# Redesigning a minibinder against a GIY-YIG nuclease family protein

This site posed a common chemical problem: its hydrophobic and aromatic side chains lay among acidic residues and arginines on a mostly helical surface. Covering nonpolar groups generally helps two proteins associate, but stripping water from nearby charges is costly unless they find new partners.

The target was a GIY-YIG nuclease family protein from unclassified Lachnospiraceae, and the binder was a 94-residue minibinder.

Target sequence: MNLSPNCFVDETIKHPDKVIDKLNKGKLLKGYYLVSYNDALGRLEIISSRMFLQKYFREQTYKVTALLKTQDDAFEYVRCICELSYKKYNEFKAWETIENTVQAEIKAIFDGENE

Starting binder sequence: GRRRRPLSPEQQKVLDEFEEELEKAAEESEGLPEEEKEALYEKAILKGAEEAKKFSDPAKRDRLVRRMKTVFLRIVFEPPKLSAKLFGFFLRQS

The two are predicted to dock like this:
Amino acid sequence: MNLSPNCFVDETIKHPDKVIDKLNKGKLLKGYYLVSYNDALGRLEIISSRMFLQKYFREQTYKVTALLKTQDDAFEYVRCICELSYKKYNEFKAWETIENTVQAEIKAIFDGENE
Amino acid sequence: GRRRRPLSPEQQKVLDEFEEELEKAAEESEGLPEEEKEALYEKAILKGAEEAKKFSDPAKRDRLVRRMKTVFLRIVFEPPKLSAKLFGFFLRQS
Repeated sequence: MNLSPNCFVDETIKHPDKVIDKLNKGKLLKGYYLVSYNDALGRLEIISSRMFLQKYFREQTYKVTALLKTQDDAFEYVRCICELSYKKYNEFKAWETIENTVQAEIKAIFDGENE
Repeated sequence: GRRRRPLSPEQQKVLDEFEEELEKAAEESEGLPEEEKEALYEKAILKGAEEAKKFSDPAKRDRLVRRMKTVFLRIVFEPPKLSAKLFGFFLRQS
């Protein structure tokens, strides 16, 4: 799996590419949560980094949209995407929102909850 | 590290009761048709929204509602079609 160009990454993660490389190699990492868009089901999914110990999970295709350090932050990101989706499209359009929203706008909404 | 601003005890009580009502709705909806599940969740959302409106300070109310939305998404994350519909309902109530 690879980080998308528009992936929302926790600013305290200094080497996100190295984190992804370790997960692809099946190394045990704790304390990371990935948000991925599932095209087939039209939904966002939250995946704990430890799941990639299992070969089954490594073999799936992912559209990774966020890399975060806590489950709570992952749900905060999902809230941001949902709120933006309704603001921009008056309905749930997660992928369109992710593709068409600059990261600074997502971060402003995300940080407003984390003060 | 990043941390959330703590809620007041009065705000936290509303959030805790909202979480409890959503968990109750999730439990009671097991095995029910989707329309009946939706009705149970809507009742919990309406109750929470009414309690949040009792805070006259807009900043306090908005902070509480944002926390309630996150709790809602954690509990009602699956199935995604129902979750999205109910989230839209929640936005209209808050």

All structures were computed, and each binding verdict came from assessing those models rather than from measurement. In each trial, a script made substitutions in the template, meaning the best design so far. Target residues are labelled as such, and all others belong to the binder.

## Trial 1: S56K+L73N

S56 sat in a loop with no consistent target contact, while L73, in helix 3, rested against target V78 and R79. Replacing them with lysine and asparagine was predicted to be severely damaging, and the starting design remained the template.

The variant could not be placed reliably on the target. A polar amide would plausibly be a poor substitute for leucine against valine and the hydrocarbon stem of arginine, although S56K may also have contributed.

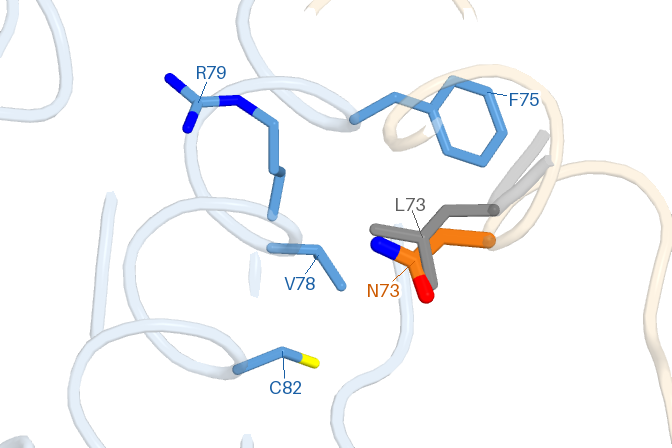
Binder L73N beside target F75, V78, R79 and C82, with the old side chain in gray, the new one in orange and target residues in blue. Here and below, any dashes link polar atoms that lie close in one sampled model; the text follows the consensus of the predictions, so the two can differ.

## Trial 2: R2M+L73G

Methionine replaced R2, a loop residue that only grazed target N114, and glycine replaced the leucine lying against target V78 and R79. Predicted affinity fell sharply, so neither substitution was kept.

No dependable bound arrangement emerged. Glycine removes the side chain and tends to destabilize helices, which made L73G the likelier cause, though the two changes were not separated.

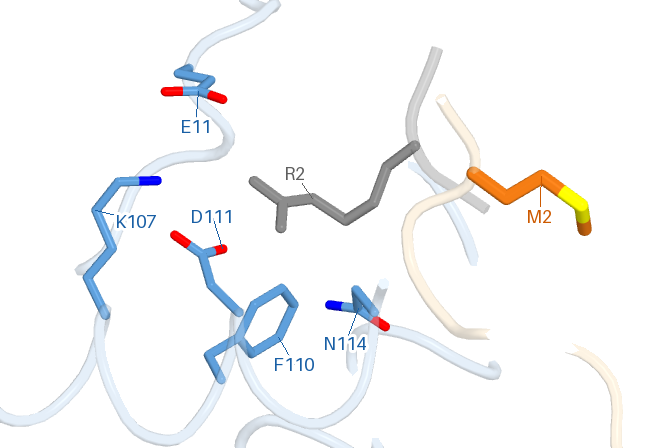
Binder R2M, with the variant overlaid on the earlier design's pose, near target E11, K107, F110, D111 and N114.

## Trial 3: K69L

K69, in helix 3, lay against target R79 and formed a salt bridge with target E83. Leucine here was predicted to boost binding, and the variant became the template.

L69 kept the contact with target R79 but gave up the salt bridge, and R4 separately lost its pairing with target D72. Leucine probably covered the arginine's stem without bringing another positive charge alongside it. Exposed salt bridges can be worth little, because water already solvates both partners well.

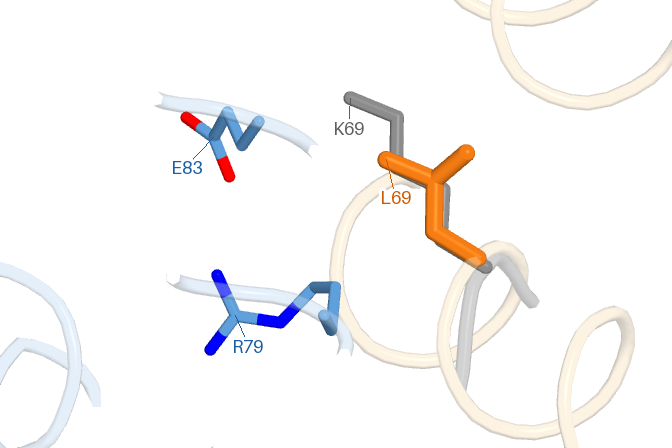
Binder K69L next to target R79 and E83.

## Trial 4: L73F

Phenylalanine took the place of L73, which touched target V78 and R79. The variant ranked far lower than the template and was dropped.

F73 retained both partners and also reached target C82, while R2 gained a contact with target F110. These added contacts did not explain the loss. One possibility is that the larger, rigid ring fitted poorly in a space suited to leucine.

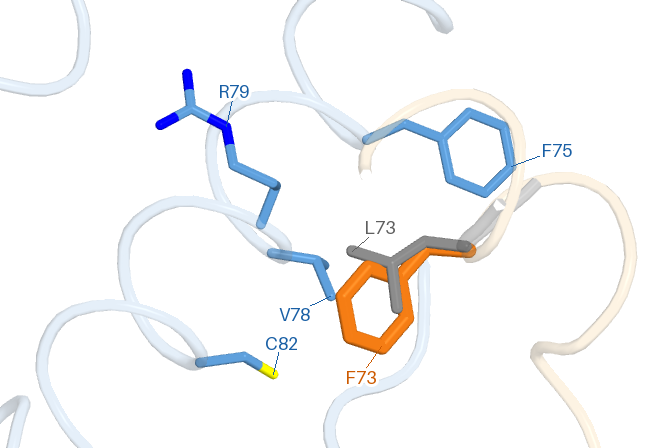
Binder L73F among target F75, V78, R79 and C82.

## Trial 5: R5K

R5, in the N-terminal loop, leaned on target E115. Exchanging it for lysine was predicted to be tolerated, with no clear gain, so the template stayed as it was.

K5 only brushed that glutamate. The positive charge was preserved, and the closer contact made by arginine apparently mattered little.

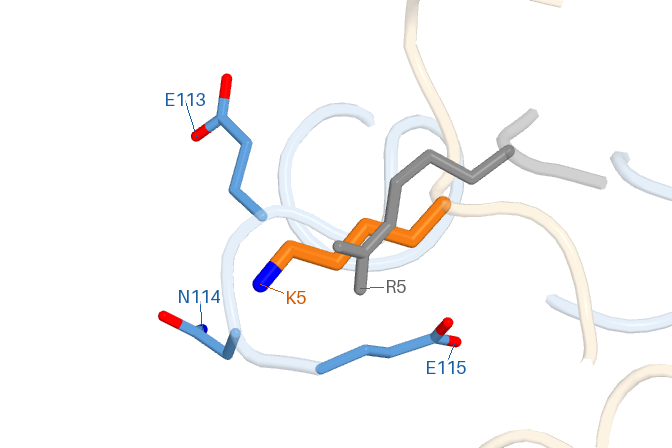
Binder R5K near target E113, N114 and E115.

## Trial 6: L73A+F87Q

This pair altered two helices. L73 met target V78 and R79, while F87, in helix 4, spread across target R79, C82, E83 and Y86. Together, alanine and glutamine were predicted to diminish binding greatly, and both were discarded.

The modelling gave no trustworthy placement for the binder. Shortening one hydrophobic side chain and making another polar probably removed much of the nonpolar interface, but the share owed to each was unknown.

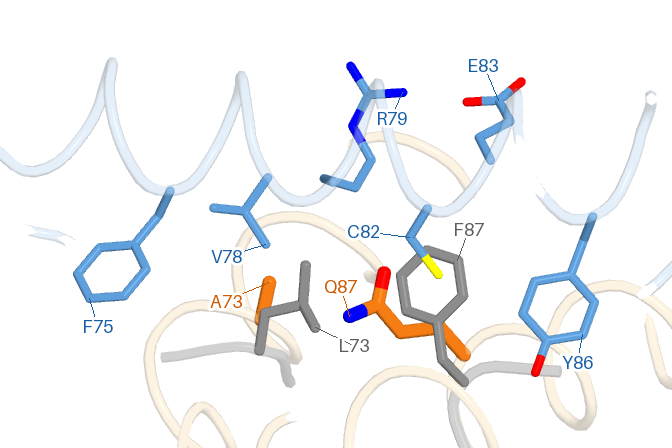
Binder L73A+F87Q with target F75, V78, R79, C82, E83 and Y86.

## Trial 7: E50A

Alanine replaced E50, a helix 2 residue with no lasting target contact. Predicted affinity held about level, and the template kept its glutamate.

A50 did not engage the target either. Both residues suit helices, and a charge this far from the interface seemed dispensable.

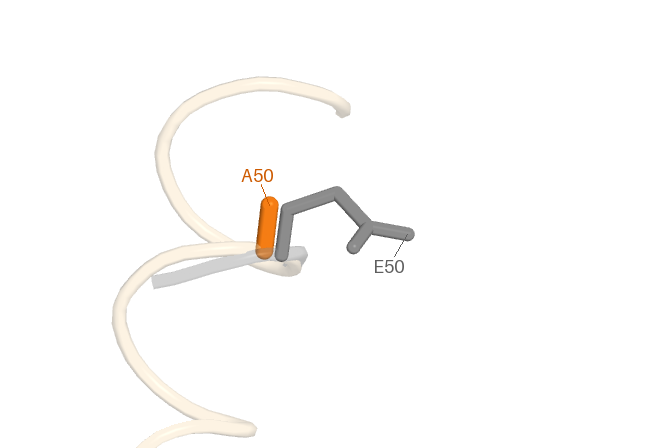
Binder E50A, with no target residue close enough to be drawn.

## Trial 8: R5K+A84P

Lysine again replaced R5, beside target E115. Proline replaced A84, a helix 4 residue that touched target F92 and hydrogen-bonded through its backbone to target Y86. The combination ranked lower and was not carried forward.

All of those contacts survived, so they offered no explanation. Because R5K alone had been tolerated in this template, suspicion fell on proline, whose ring restricts the backbone and may have strained helix 4.

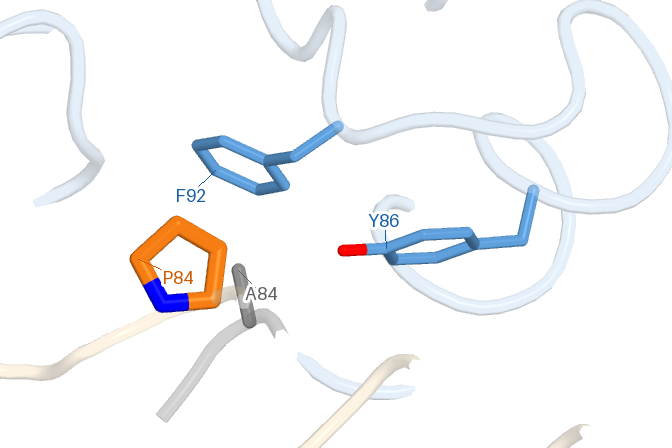
Binder A84P beside target Y86 and F92.

## Trial 9: R66F+K85F

Two basic residues became phenylalanine. R66, in helix 3, formed a salt bridge with target E83 and lay against target R79 despite their like charges. K85, in helix 4, made only glancing contact with target Y86. The result was a steep fall in predicted affinity, leaving the template unchanged.

No convincing complex was obtained. Losing the salt bridge or accommodating two bulky rings could have been responsible, and neither substitution could be blamed alone.

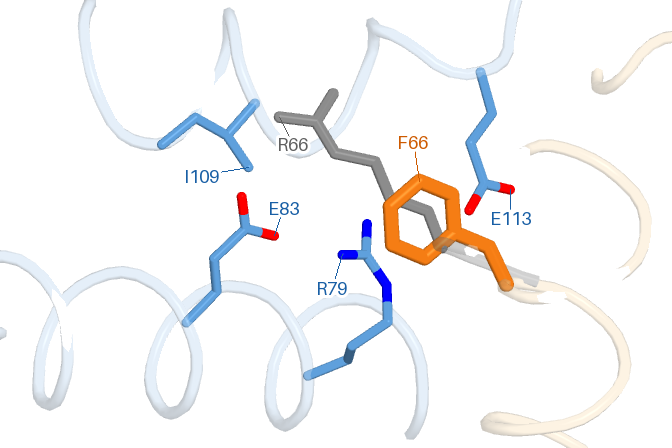
Binder R66F near target R79, E83, I109 and E113.

## Trial 10: R4I+E78L

Isoleucine and leucine replaced two charged loop residues. R4 formed a salt bridge with target E76, close to the like charge of target R79, and E78 paired with target R43. This variant ranked far below the template and was set aside.

Neither new side chain held a target contact, and the binder shifted position. The two salt bridges may have helped orient it, a job that hydrocarbon side chains could not take over.

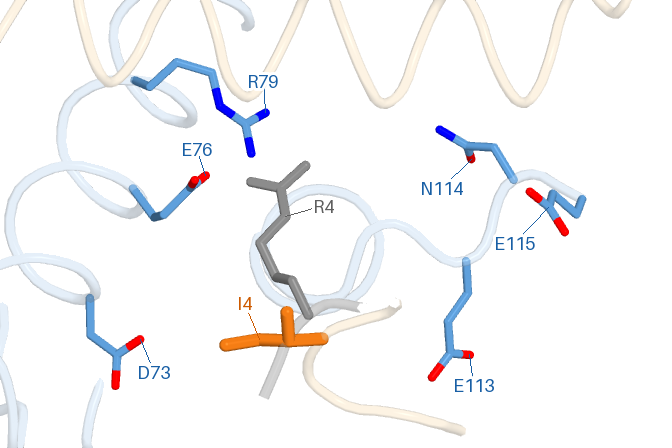
Binder R4I with target D73, E76, R79, E113, N114 and E115.

## Trial 11: A84Q+G88A

Both substitutions lay in helix 4. A84 contacted target F92 and made a backbone hydrogen bond to target Y86, which G88 scarcely reached. The pair was predicted to be advantageous and joined K69L in the template.

Q84 stayed against target F92 without that hydrogen bond, and A88 met both target Y86 and F92. The binder also shifted, and F87 lost contact with target Y86. Alanine may have steadied the helix while offering a methyl group to the two rings, but the gain could be assigned only to the pair.

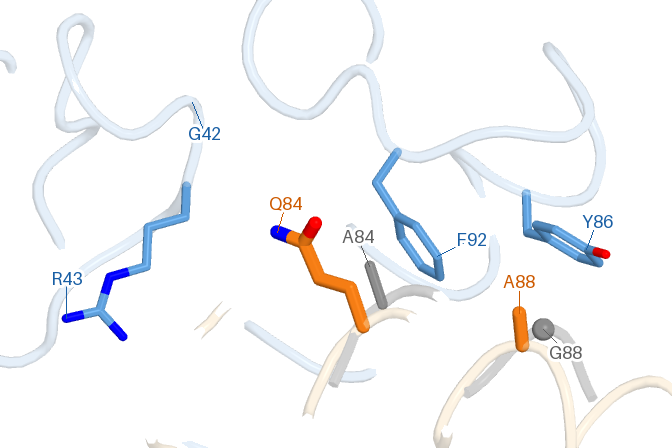
Binder A84Q+G88A alongside target G42, R43, Y86 and F92.

## Trial 12: R4I+L91Q

In the new template, R4 paired with target E76 near target R79, touched target D111 and hydrogen-bonded to the backbone of target F110. L91, in helix 4, rested on target Y86. Introducing isoleucine and glutamine was predicted to be highly damaging, and neither was retained.

I4 had no persistent partner, and Q91 merely skimmed target C82, E83 and Y86. The loss of a polar anchor, a hydrophobic contact or both probably lay behind the result. R4I had now appeared in two large losses, each time with another substitution.

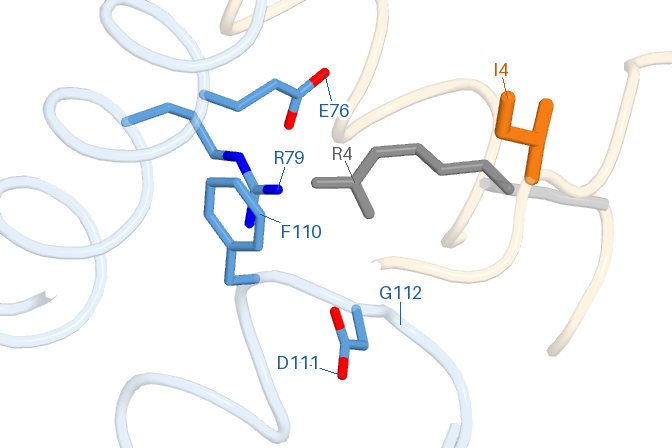
Binder R4I near target E76, R79, F110, D111 and G112.

## Trial 13: V65A

V65, in helix 3, had no regular contact with the target. When it was trimmed to alanine, predicted affinity fell, so valine stayed.

A65 also stood clear of the target, yet three contacts disappeared elsewhere: F77 with target F75, F87 with target R79, and the salt bridge from E78 to target R43. Valine may therefore have supported the binder's own packing, holding other side chains in position.

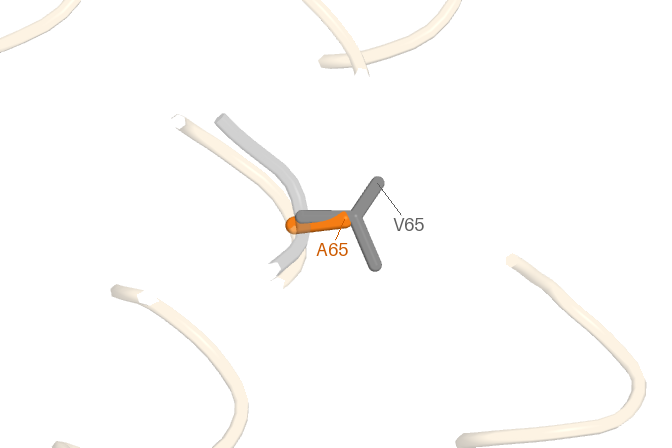
Binder V65A, with no target residue near enough to appear.

## Trial 14: V65A+L73V

The same trimming of V65, away from the target, was combined with valine in place of L73, the neighbour of target V78 and R79. The design ranked much lower than the template and was rejected.

V73 still reached both partners, A65 reached none, and the same three contacts vanished as with V65A alone. The larger penalty suggested an added cost from L73V. Valine is shorter than leucine and branches next to the backbone, so it probably suited both the space and the helix less well.

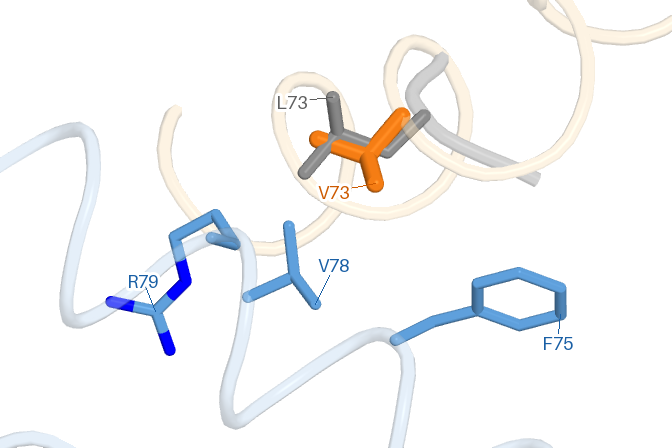
Binder L73V beside target F75, V78 and R79.

## Trial 15: R5K

Lysine was tried in the current template, where R5 no longer had a stable target contact. The ranking was essentially unchanged, and the substitution was not adopted.

K5 touched target N114, while Q84 gained a backbone hydrogen bond to target Y86 and F87 regained contact with that ring. These additions brought no clear predicted benefit, consistent with a peripheral position that accepted either basic residue.

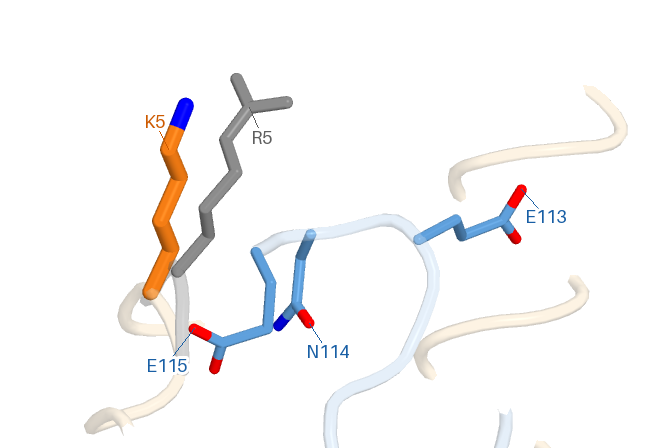
Binder R5K alongside target E113, N114 and E115.

## Trial 16: R74Q

R74, in helix 3, formed a salt bridge with target D72 and lay against target F75. Glutamine was predicted to diminish binding, so the template kept arginine.

Q74 preserved the aromatic contact and hydrogen-bonded to target D72. Elsewhere, R2 met target N114 and Q84 hydrogen-bonded to the backbone of target G42, but F77 left target F75 and E78 lost its salt bridge with target R43. A neutral amide probably complemented the aspartate less well, and the losses in the adjoining loop may have added to the cost.

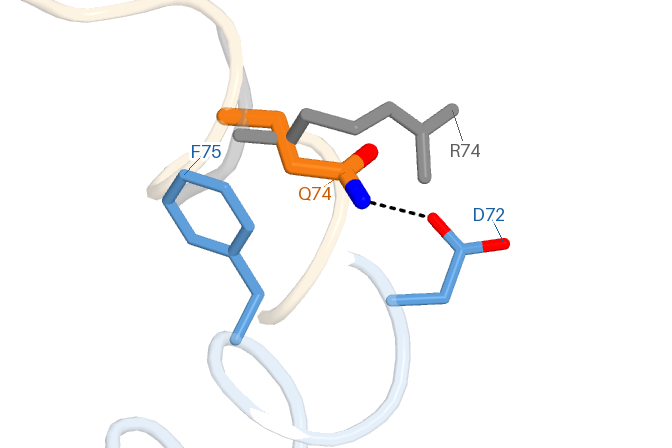
Binder R74Q next to target D72 and F75.

## Trial 17: S83M+Q84A

In helix 4, methionine replaced S83, which had no sustained target contact, and Q84, which touched target F92, reverted to alanine. Predicted affinity declined, and the template was retained.

Both new residues contacted target F92, and A84 recovered the backbone hydrogen bond to target Y86. T70 gained a hydrogen bond to target R79 and F77 reached target L44 and E45, but F87 lost contact with target R79. The contacts did not clearly explain the decline, and the accompanying S83M left the value of glutamine itself unresolved.

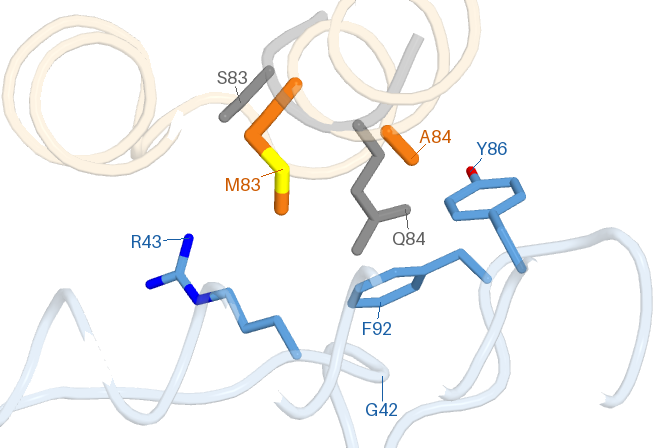
Binder S83M+Q84A with target G42, R43, Y86 and F92.

## The final design

The best design was K69L+A84Q+G88A, reached in trial 11. It ranked far higher than the starting binder, and its interface was predicted with confidence.

Final binder sequence: GRRRRPLSPEQQKVLDEFEEELEKAAEESEGLPEEEKEALYEKAILKGAEEAKKFSDPAKRDRLVRRMLTVFLRIVFEPPKLSQKLFAFFLRQS

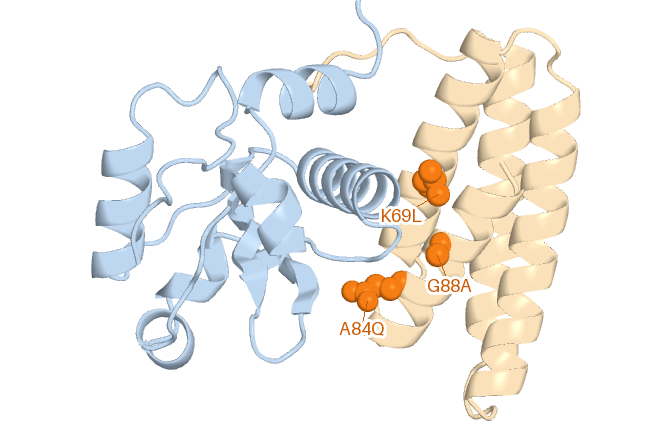
The whole final complex, with the target in pale blue, the binder in pale orange and the side chains changed by K69L+A84Q+G88A as orange spheres.

## What this target wants from a binder

The predictions favored closely fitted aliphatic side chains on helix 3, facing target V78 and R79. Leucine was preferred at position 73: every variant that replaced it ranked far lower, including the single change to phenylalanine. At position 69, leucine was favored over lysine even at the price of a salt bridge. T70 and F77 added contacts around target F75, though neither was varied.

On helix 4, the models favored a largely nonpolar face, with F87 against target R79, C82 and F92, A88 against target Y86 and F92, and L91 on target Y86. Q84 and A88 were beneficial as a pair, and the evidence for F87 and L91 also came from paired substitutions.

Around this core, the predictions favored complementary charges. The clearest case was R74 with target D72, while paired substitutions supported R4 with target E76, R66 with target E83, and E78 with target R43. V65 appeared to matter from behind the interface, whereas R5K and E50A made little difference.

The changes to avoid, by these predictions, were resizing L73, making the hydrophobic contacts polar, neutralizing those surrounding charges, trimming V65 and probably placing proline at position 84. Extra contacts alone were a poor guide to predicted affinity.